# Shaping a nanobody against an XRE family regulator

The target was an XRE family transcriptional regulator from Oxalobacteraceae, or possibly one domain of it. The binding site spanned several helices and their adjoining loops, mixing hydrophobic side chains with charges of both signs.

Target sequence: MSFLKDLTASPSYNPNRVLDAIIAKLDLKNDAALSRALEVAPPVISKIRHNTLPIGATILIRMHEISDYSIRELRDLMTH

Starting nanobody: QVQLQESGGGLVQAGGSLRLSCAASGRTRNVKAMGWFRQAPGKEREFVAAIILDDGITYDADSVKGRFAISRDNAKNTVYLQMNSLKPEDTAVYYCAAKYLRWPNPDPEYWVYWGQGTQVTVSS

The two are predicted to dock like this:
């Protein structure tokens, strides 16, 4: 997952876009539901939204599993 | 969102059997696992059993192993809990739950949707 390091450091990185896309695709109620779906603590979602915690390989794989987005689609959704 | 509705609870004598059902409706396409938890008065909600919907692999808590069996009918979006050899300590409200990742996590915080619960009472 070496592209994550480059992408999350890029000025075009947009973590909110990928989180919002997954919420919409699964018809989740809110970020708390997303945190349960990804099996992370709720502060993790907030940290990702505020770019204080980059999306790592484990979360990316879970995003793929819960949403059926491909890894390529998820990478594209992480940018503006 | 997903709605879960339990049924089949009731009063039964020790040694008896009950079958619980949980029907899922709504946006069920991406749900990967369903399961059962239970909560007795004054106790924490505890994991009972789970099934992985696409391959039918099941997981049981040690306290019910050999007595309870979870199964699924994907055409009906329904899971079942067959409870045999019931004991008074099985008395609890039984909750159906659903999640989006395949492995069953016994921590209730990682289950996304919950039913309202169905009471099971086992008399001695």
């Amino acid at each position: 997952m070496s592209f994550l390091k480059d992408l999350t450091a890029s000025p075009s990185y947009n973590p909110n876009r990928v989180l919002d896309a997954i919420i919409a695709k699964l018809d989740l109620k809110n970020d708390a539901a997303l945190s349960r779906a990804l099996e992370v603590a709720p502060p993790v979602i907030s940290k990702i939204r505020h770019n204080t915690l980059p999306i790592g390989a484990t979360i990316l794989i879970r995003m793929h599993e819960i949403s059926d987005y491909s890894i390529r689609e998820l990478r594209d959704l992480m940018t503006h | 969102q997903v709605q879960l509705q339990e049924s089949g609870g009731g009063l039964v004598q020790a040694g008896g059997s009950l079958r619980l059902s949980c029907a899922a409706s709504g946006r069920t396409r991406n749900v990967k696992a369903m399961g059962w938890f239970r909560q007795a008065p004054g106790k924490e909600r505890e994991f009972v059993a789970a099934i992985i919907l696409d391959d039918g692999i099941t997981y049981d808590a040690d306290s019910v192993k050999g007595r309870f069996a979870i199964s699924r009918d994907n055409a009906k979006n329904t899971v079942y809990l067959q409870m045999n050899s019931l004991k008074p300590e099985d008395t609890a409200v039984y909750y159906c739950a659903a999640k989006y990742l395949r492995w069953p996590n016994p921590d209730p915080e990682y289950w996304v949707y919950w039913g309202q619960g169905t009471q099971v009472t086992v008399s001695s």

Structures and changes in binding alike were computed, never measured. Numbering runs sequentially along each chain, without an antibody numbering scheme.

On the target, Leu26, Leu28, Ala37, Leu38 and Ile66 offered hydrophobic surface, bordered by acidic Asp27, Glu39, Glu65 and Asp68 and basic Lys25, Lys29, Arg36 and Arg62. The nanobody approached with its N-terminus and its CDR1 and CDR3 loops. A script chose the mutations, and each mutant was compared with the parent sequence, the best design up to that point.

## CDR1 and CDR3 over the hydrophobic patch

The first mutant put glutamine in place of the nanobody's Asn30 and leucine in place of both Tyr100 and Tyr113. Asn30 had touched the target's Leu26 and hydrogen-bonded to Asp68 and the Ile66 backbone. Tyr100 had rested on Leu26, Leu28, Ala37 and Ile66, while Tyr113 only grazed the target. Of the two designs, the parent was predicted to be by far the better binder. The mutant could not be placed reliably. Leucine may have been too small to cover Tyr100's patch, though no mutation could be singled out.

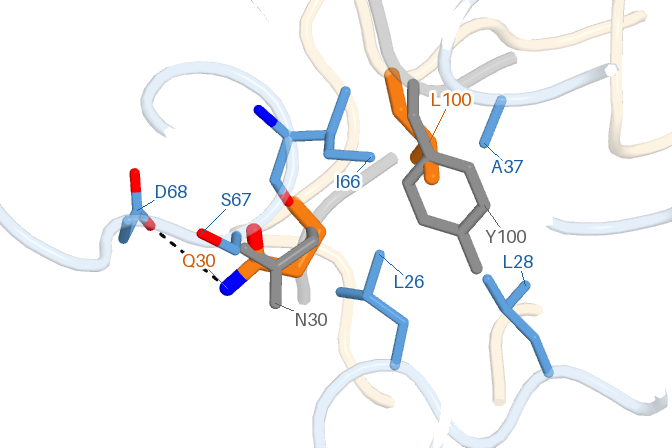
Leucine for Tyr100 and glutamine for Asn30 near the target's Leu26, Ile66 and Asp68, with old side chains gray, new ones orange and target residues blue. The close-ups each come from a single predicted structure, whose polar contacts are dashed; only those that persist from model to model count as bonds in the text.

Next came serine in place of the nanobody's Trp103, which had brushed the target's Glu39. The model expected binding to rise, and this mutant became the parent. Serine made equally little contact, so the contacts did not explain the gain.

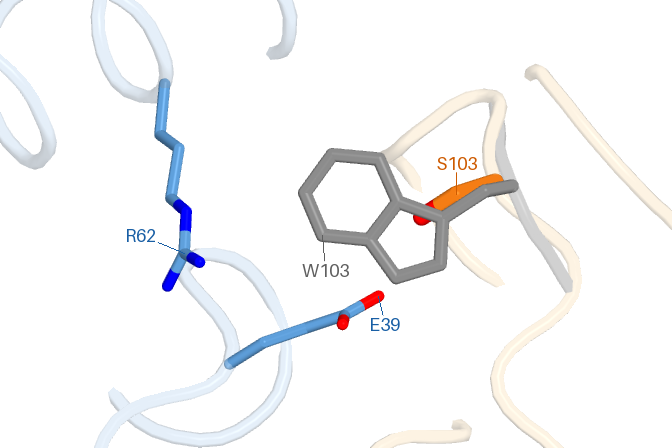
Serine for Trp103, with the target's Glu39 and Glu65-side neighbor Arg62.

Lysine was then tried in place of the nanobody's Asn30, the hydrogen-bonding partner of the target's Ile66 and Asp68. With this change, predicted affinity fell sharply. Lysine kept the Leu26 contact and formed a salt bridge with Asp68, but it lost the Ile66 bond and approached the target's Lys25. Repulsion between the lysines may have outweighed the new pairing.

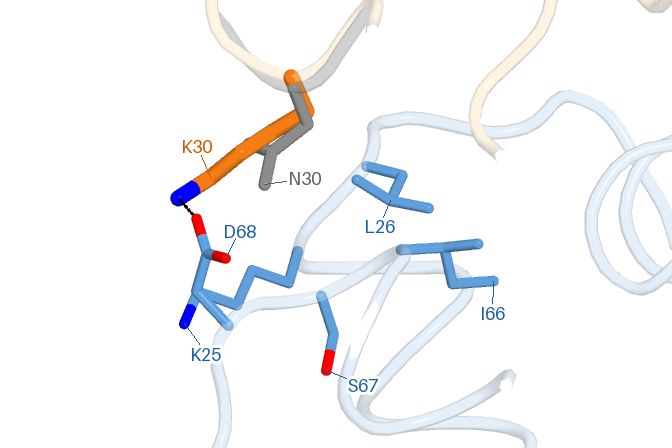
Lysine for Asn30, with the target's Lys25, Leu26, Ile66 and Asp68.

Another mutant combined leucine in place of Arg27, serine in place of Tyr100 and tryptophan in place of Val112. The nanobody's Arg27 had lain against the target's Asp27 and bonded to the Lys25 backbone. Tyr100 had covered the hydrophobic patch, and Val112 had touched Arg36 and Ala37. Predicted binding was much lower, and no trustworthy complex emerged. Serine probably left the patch bare, but the lost arginine or the bulky tryptophan could also have mattered.

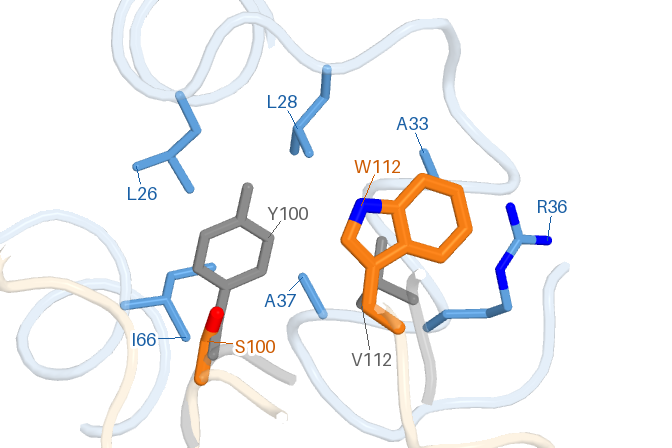
Serine for Tyr100 and tryptophan for Val112, with the target's Leu26, Leu28, Arg36, Ala37 and Ile66.

## CDR3 beside Glu39 and Glu65

Arginine went in place of the nanobody's Ser103, which had scarcely reached the target's Glu39. Neither parent nor mutant was predicted to bind clearly better, so serine stayed. Arginine formed a salt bridge with Glu39 but sat near the target's Arg62, and attraction and repulsion may have cancelled.

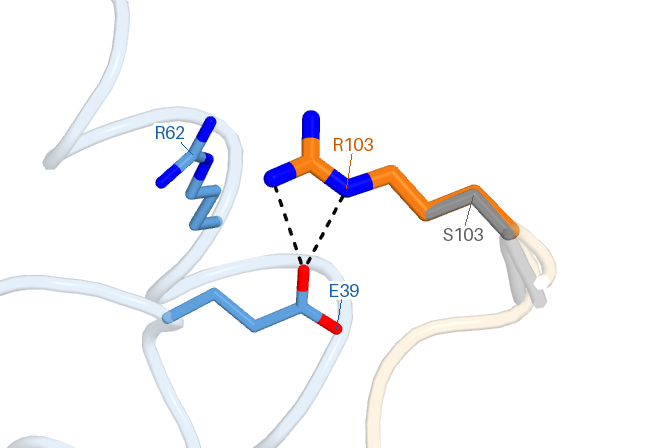
Arginine for Ser103, with the target's Glu39 and Arg62.

Lysine followed in place of the nanobody's Arg102, which had leaned on the target's Glu65 and bonded to it through the backbone. The model expected binding to hold, and the parent was kept. Lysine lost the packing but preserved the hydrogen bond, as suits an interaction made by the main chain.

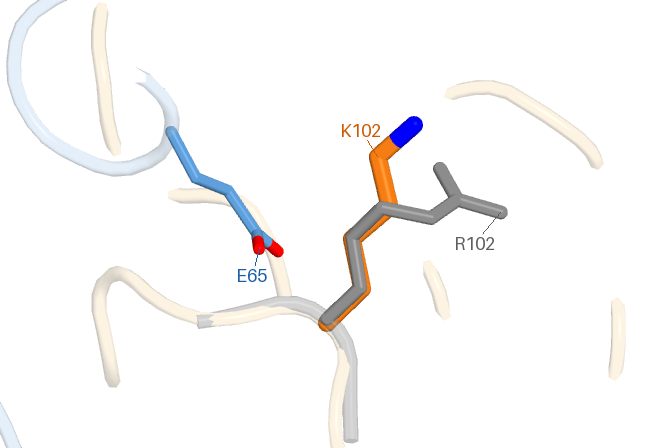
Lysine for Arg102, with the target's Glu65.

## The Leu26 and Arg36 sides of the site

The next mutant carried phenylalanine in place of Asn30, valine in place of Met34 and phenylalanine in place of Tyr110. Asn30 had bonded to the target's Ile66 and Asp68, Met34 had made no lasting contact, and Tyr110 had lain against Glu39. With these together, predicted affinity rose, and all were carried forward.

Phe30 gave up the hydrogen bonds and spread across the target's Lys25, Leu26 and Ser67, while Phe110 stayed against Glu39 and Val34 made no steady contact. The nanobody's Val112 also gained contact with Ala33 and a backbone hydrogen bond to Arg36, and its Gln1 reached the target's Lys29. Broader packing at position 30 was a plausible contributor, although this mutant could not isolate it.

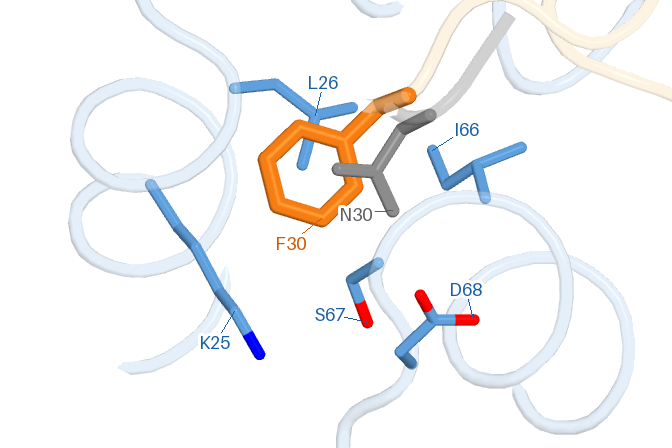
Phenylalanine for Asn30, with the target's Lys25, Leu26, Ser67 and Asp68.

Asparagine was placed at the nanobody's Glu109, which had only skimmed the target's Arg36. Predicted binding was steady, and glutamate stayed. Asparagine was just as peripheral, probably too distant for the lost charge to matter.

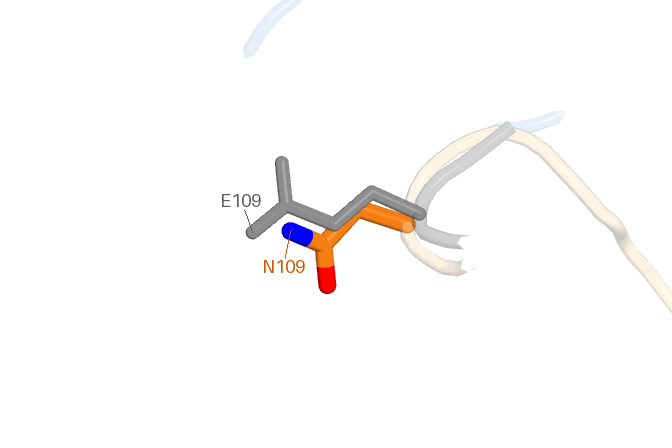
Asparagine for Glu109, with no target residue near enough to draw.

CDR3 then received isoleucine in place of Tyr100, tyrosine in place of Leu101, tryptophan in place of Phe110 and histidine in place of Tyr113. Tyr100 had covered the hydrophobic patch, with Leu101 against the target's Glu39, Arg62, Glu65 and Ile66. Phe110 had touched Glu39, and Tyr113 by now bonded to the Lys29 backbone. The parent was the far better predicted binder, and the mutant's position on the target was uncertain. Reshaping so many contacting side chains probably spoiled the fit.

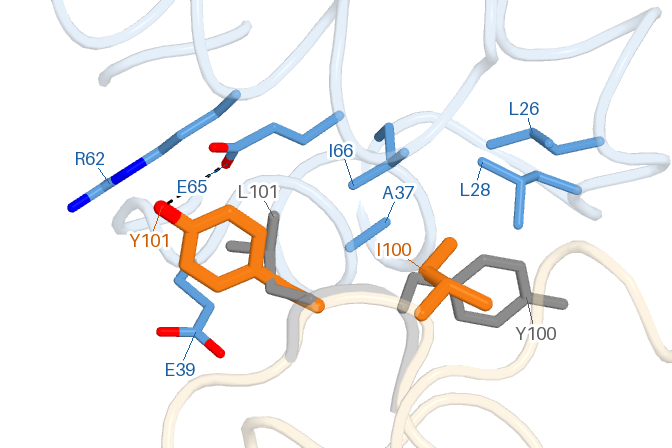
Isoleucine for Tyr100 and tyrosine for Leu101, with the target's Leu26, Ala37, Glu39, Arg62 and Ile66.

Tyrosine was tried in place of the nanobody's Phe30, which had covered the target's Lys25, Leu26 and Ser67. The model expected little change in binding, so phenylalanine remained. Tyrosine met the same residues, suggesting that the ring did the work and the hydroxyl added little.

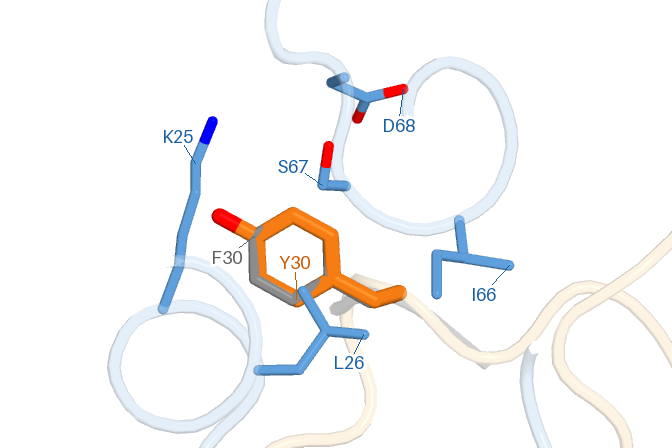
Tyrosine for Phe30, with the target's Lys25, Leu26 and Ser67.

## CDR2 and the charged rim

One mutant put serine in place of both Ile57 and Thr58, arginine in place of Ser103 and tyrosine in place of Trp111. The CDR2 pair had made no steady contact, while Ser103 and Trp111 had grazed the target's Glu39 and Arg36, respectively. Predicted affinity rose, making this the new parent.

The serines and Tyr111 added no real contact. Arg103 was again near the target's Arg62, but now formed its salt bridge with Glu65. That pairing may have helped, yet arginine alone had earlier been neutral, so it could not be given the credit.

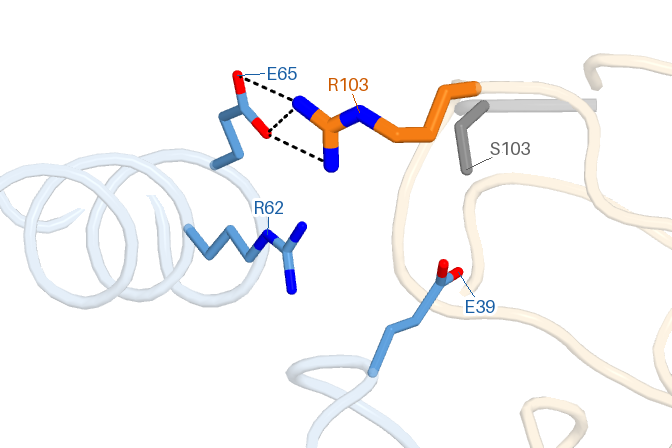
Arginine for Ser103, with the target's Glu39, Arg62 and Glu65.

Threonine in place of Phe30 came with arginine in place of Lys99 and aspartate in place of Val112. Phe30 had covered the target's Leu26 and its neighbors, Lys99 had formed a salt bridge with Glu39, and Val112 had nestled against Ala33, Arg36 and Ala37. Predicted binding was far lower, with no dependable binding arrangement. Losing the ring and pressing a charge against two alanines were both plausible costs.

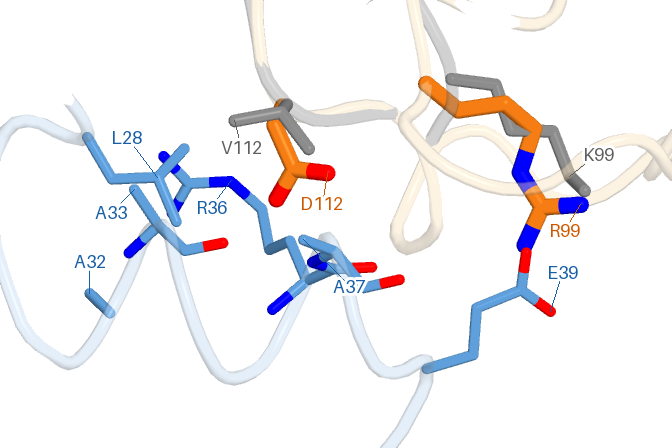
Aspartate for Val112 and arginine for Lys99, overlaid on the parent's pose, with the target's Ala33, Arg36, Ala37 and Glu39.

The following mutant had glutamine in place of Leu101, threonine in place of Asn105, leucine in place of Phe110 and phenylalanine in place of Tyr113. Leu101 had touched the target's Leu38, Glu39, Arg62, Glu65 and Ile66. Asn105 had bonded to Glu39, Phe110 had rested against it, and Tyr113 had bonded to the Lys29 backbone. Of the two, the parent was predicted to bind much better.

Gln101 gained a hydrogen bond to the target's Ala37 backbone but kept only Glu39 and Ile66 as packing partners. Leu110 still touched Glu39, whereas Thr105 and Phe113 lost steady contact and Arg103 lost its Glu65 bridge. The accumulated losses probably outweighed the new bond.

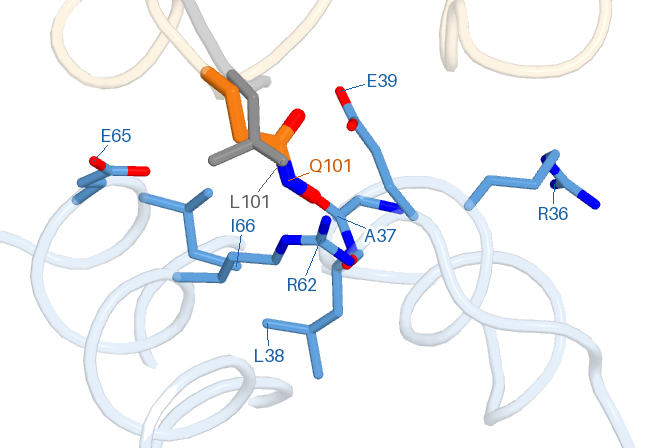
Glutamine for Leu101, with the target's Ala37, Leu38, Glu39, Arg62, Glu65 and Ile66.

## CDR1 and the Lys25 to Lys29 stretch

The nanobody next took leucine in place of Arg27, glycine in place of Arg29 and leucine in place of Tyr111. Arg27 had engaged the target's Lys25 backbone and Asp27, while the other two had made only glancing contact. The model expected binding to fall steeply and could not settle on a complex. Leucine could not supply arginine's side-chain hydrogen bond, and glycine may have loosened CDR1.

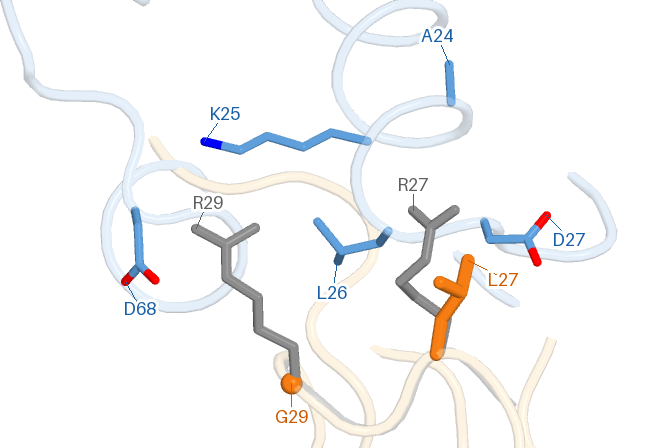
Leucine for Arg27 and glycine for Arg29, overlaid on the parent's pose, with the target's Lys25, Asp27 and Asp68.

Asparagine then returned in place of the nanobody's Phe30, whose ring had spanned the target's Lys25, Leu26 and Ser67. Predicted affinity fell, and phenylalanine stayed. Asn30 recovered its bonds to Ile66 and Asp68 but packed only against Leu26, and Arg103 shifted from Glu65 to Glu39. This lone mutation suggested that the ring was worth more here than those hydrogen bonds.

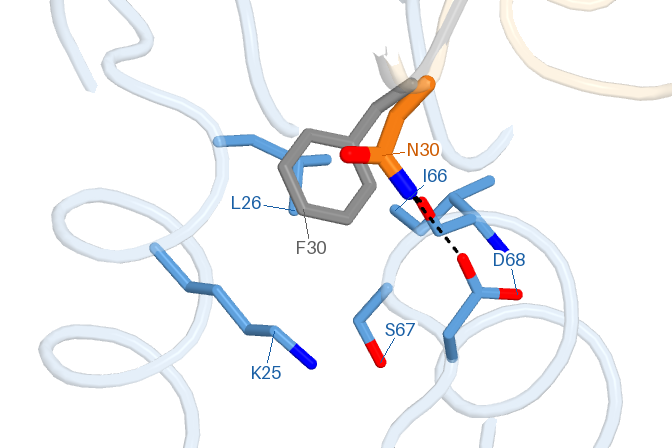
Asparagine for Phe30, with the target's Lys25, Leu26, Ile66, Ser67 and Asp68.

Arginine in place of Lys32 was combined with asparagine in place of Tyr100 and methionine in place of Tyr113. Lys32 and Tyr113 had bonded to the backbones of the target's Glu65 and Lys29, respectively, and Tyr100 had covered the hydrophobic patch. Predicted binding was much lower.

Arg32 kept its bond and added a salt bridge with Asp68, and Arg103 gained one with Glu39. However, Asn100 no longer reached Leu26 or Leu28, Met113 lost contact, and the nanobody's Gln1 let go of Asp27 and Lys29. That side of the interface seemed to have peeled away.

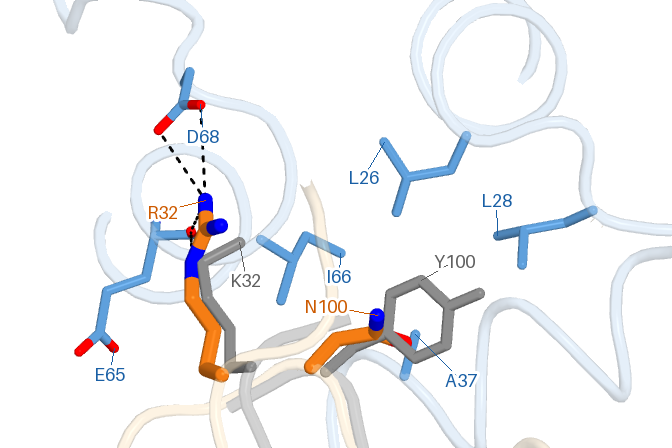
Asparagine for Tyr100 and arginine for Lys32, with the target's Leu26, Leu28, Glu65, Ile66 and Asp68.

## What this target wants

The best design carried Phe30, Val34, Ser57, Ser58, Arg103, Phe110 and Tyr111. It was predicted to bind far better than the starting nanobody, with a confidently modelled interface.

Final nanobody: QVQLQESGGGLVQAGGSLRLSCAASGRTRFVKAVGWFRQAPGKEREFVAAIILDDGSSYDADSVKGRFAISRDNAKNTVYLQMNSLKPEDTAVYYCAAKYLRRPNPDPEFYVYWGQGTQVTVSS

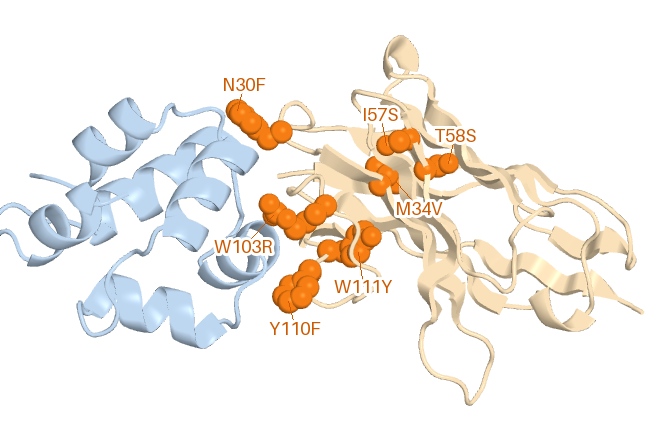
The final complex, with the target pale blue, the nanobody pale orange and side chains that differ from the start as orange spheres.

The predictions favored a hydrophobic center: the nanobody's Tyr100 over the target's Leu26, Leu28, Ala37 and Ile66, Leu101 beside Leu38 and Ile66, and compact Val112 against Ala33 and Ala37. Every mutant altering these fared far worse, though always with other mutations present. The clearest single preference was an aromatic ring at position 30, where phenylalanine and tyrosine did about equally well.

Around that center, the favored design kept polar partners for the target's backbone in Gln1, Arg27, Lys32 and Tyr113. It met Glu39 with Lys99, Asn105 and Phe110, and Glu65 with Arg103. The nanobody's positions 102 and 109 tolerated the substitutions tried.

The predictions argued against lysine at position 30 beside the target's Lys25, against a bulky tryptophan at position 103, and against trading broad packing for an extra hydrogen bond or salt bridge.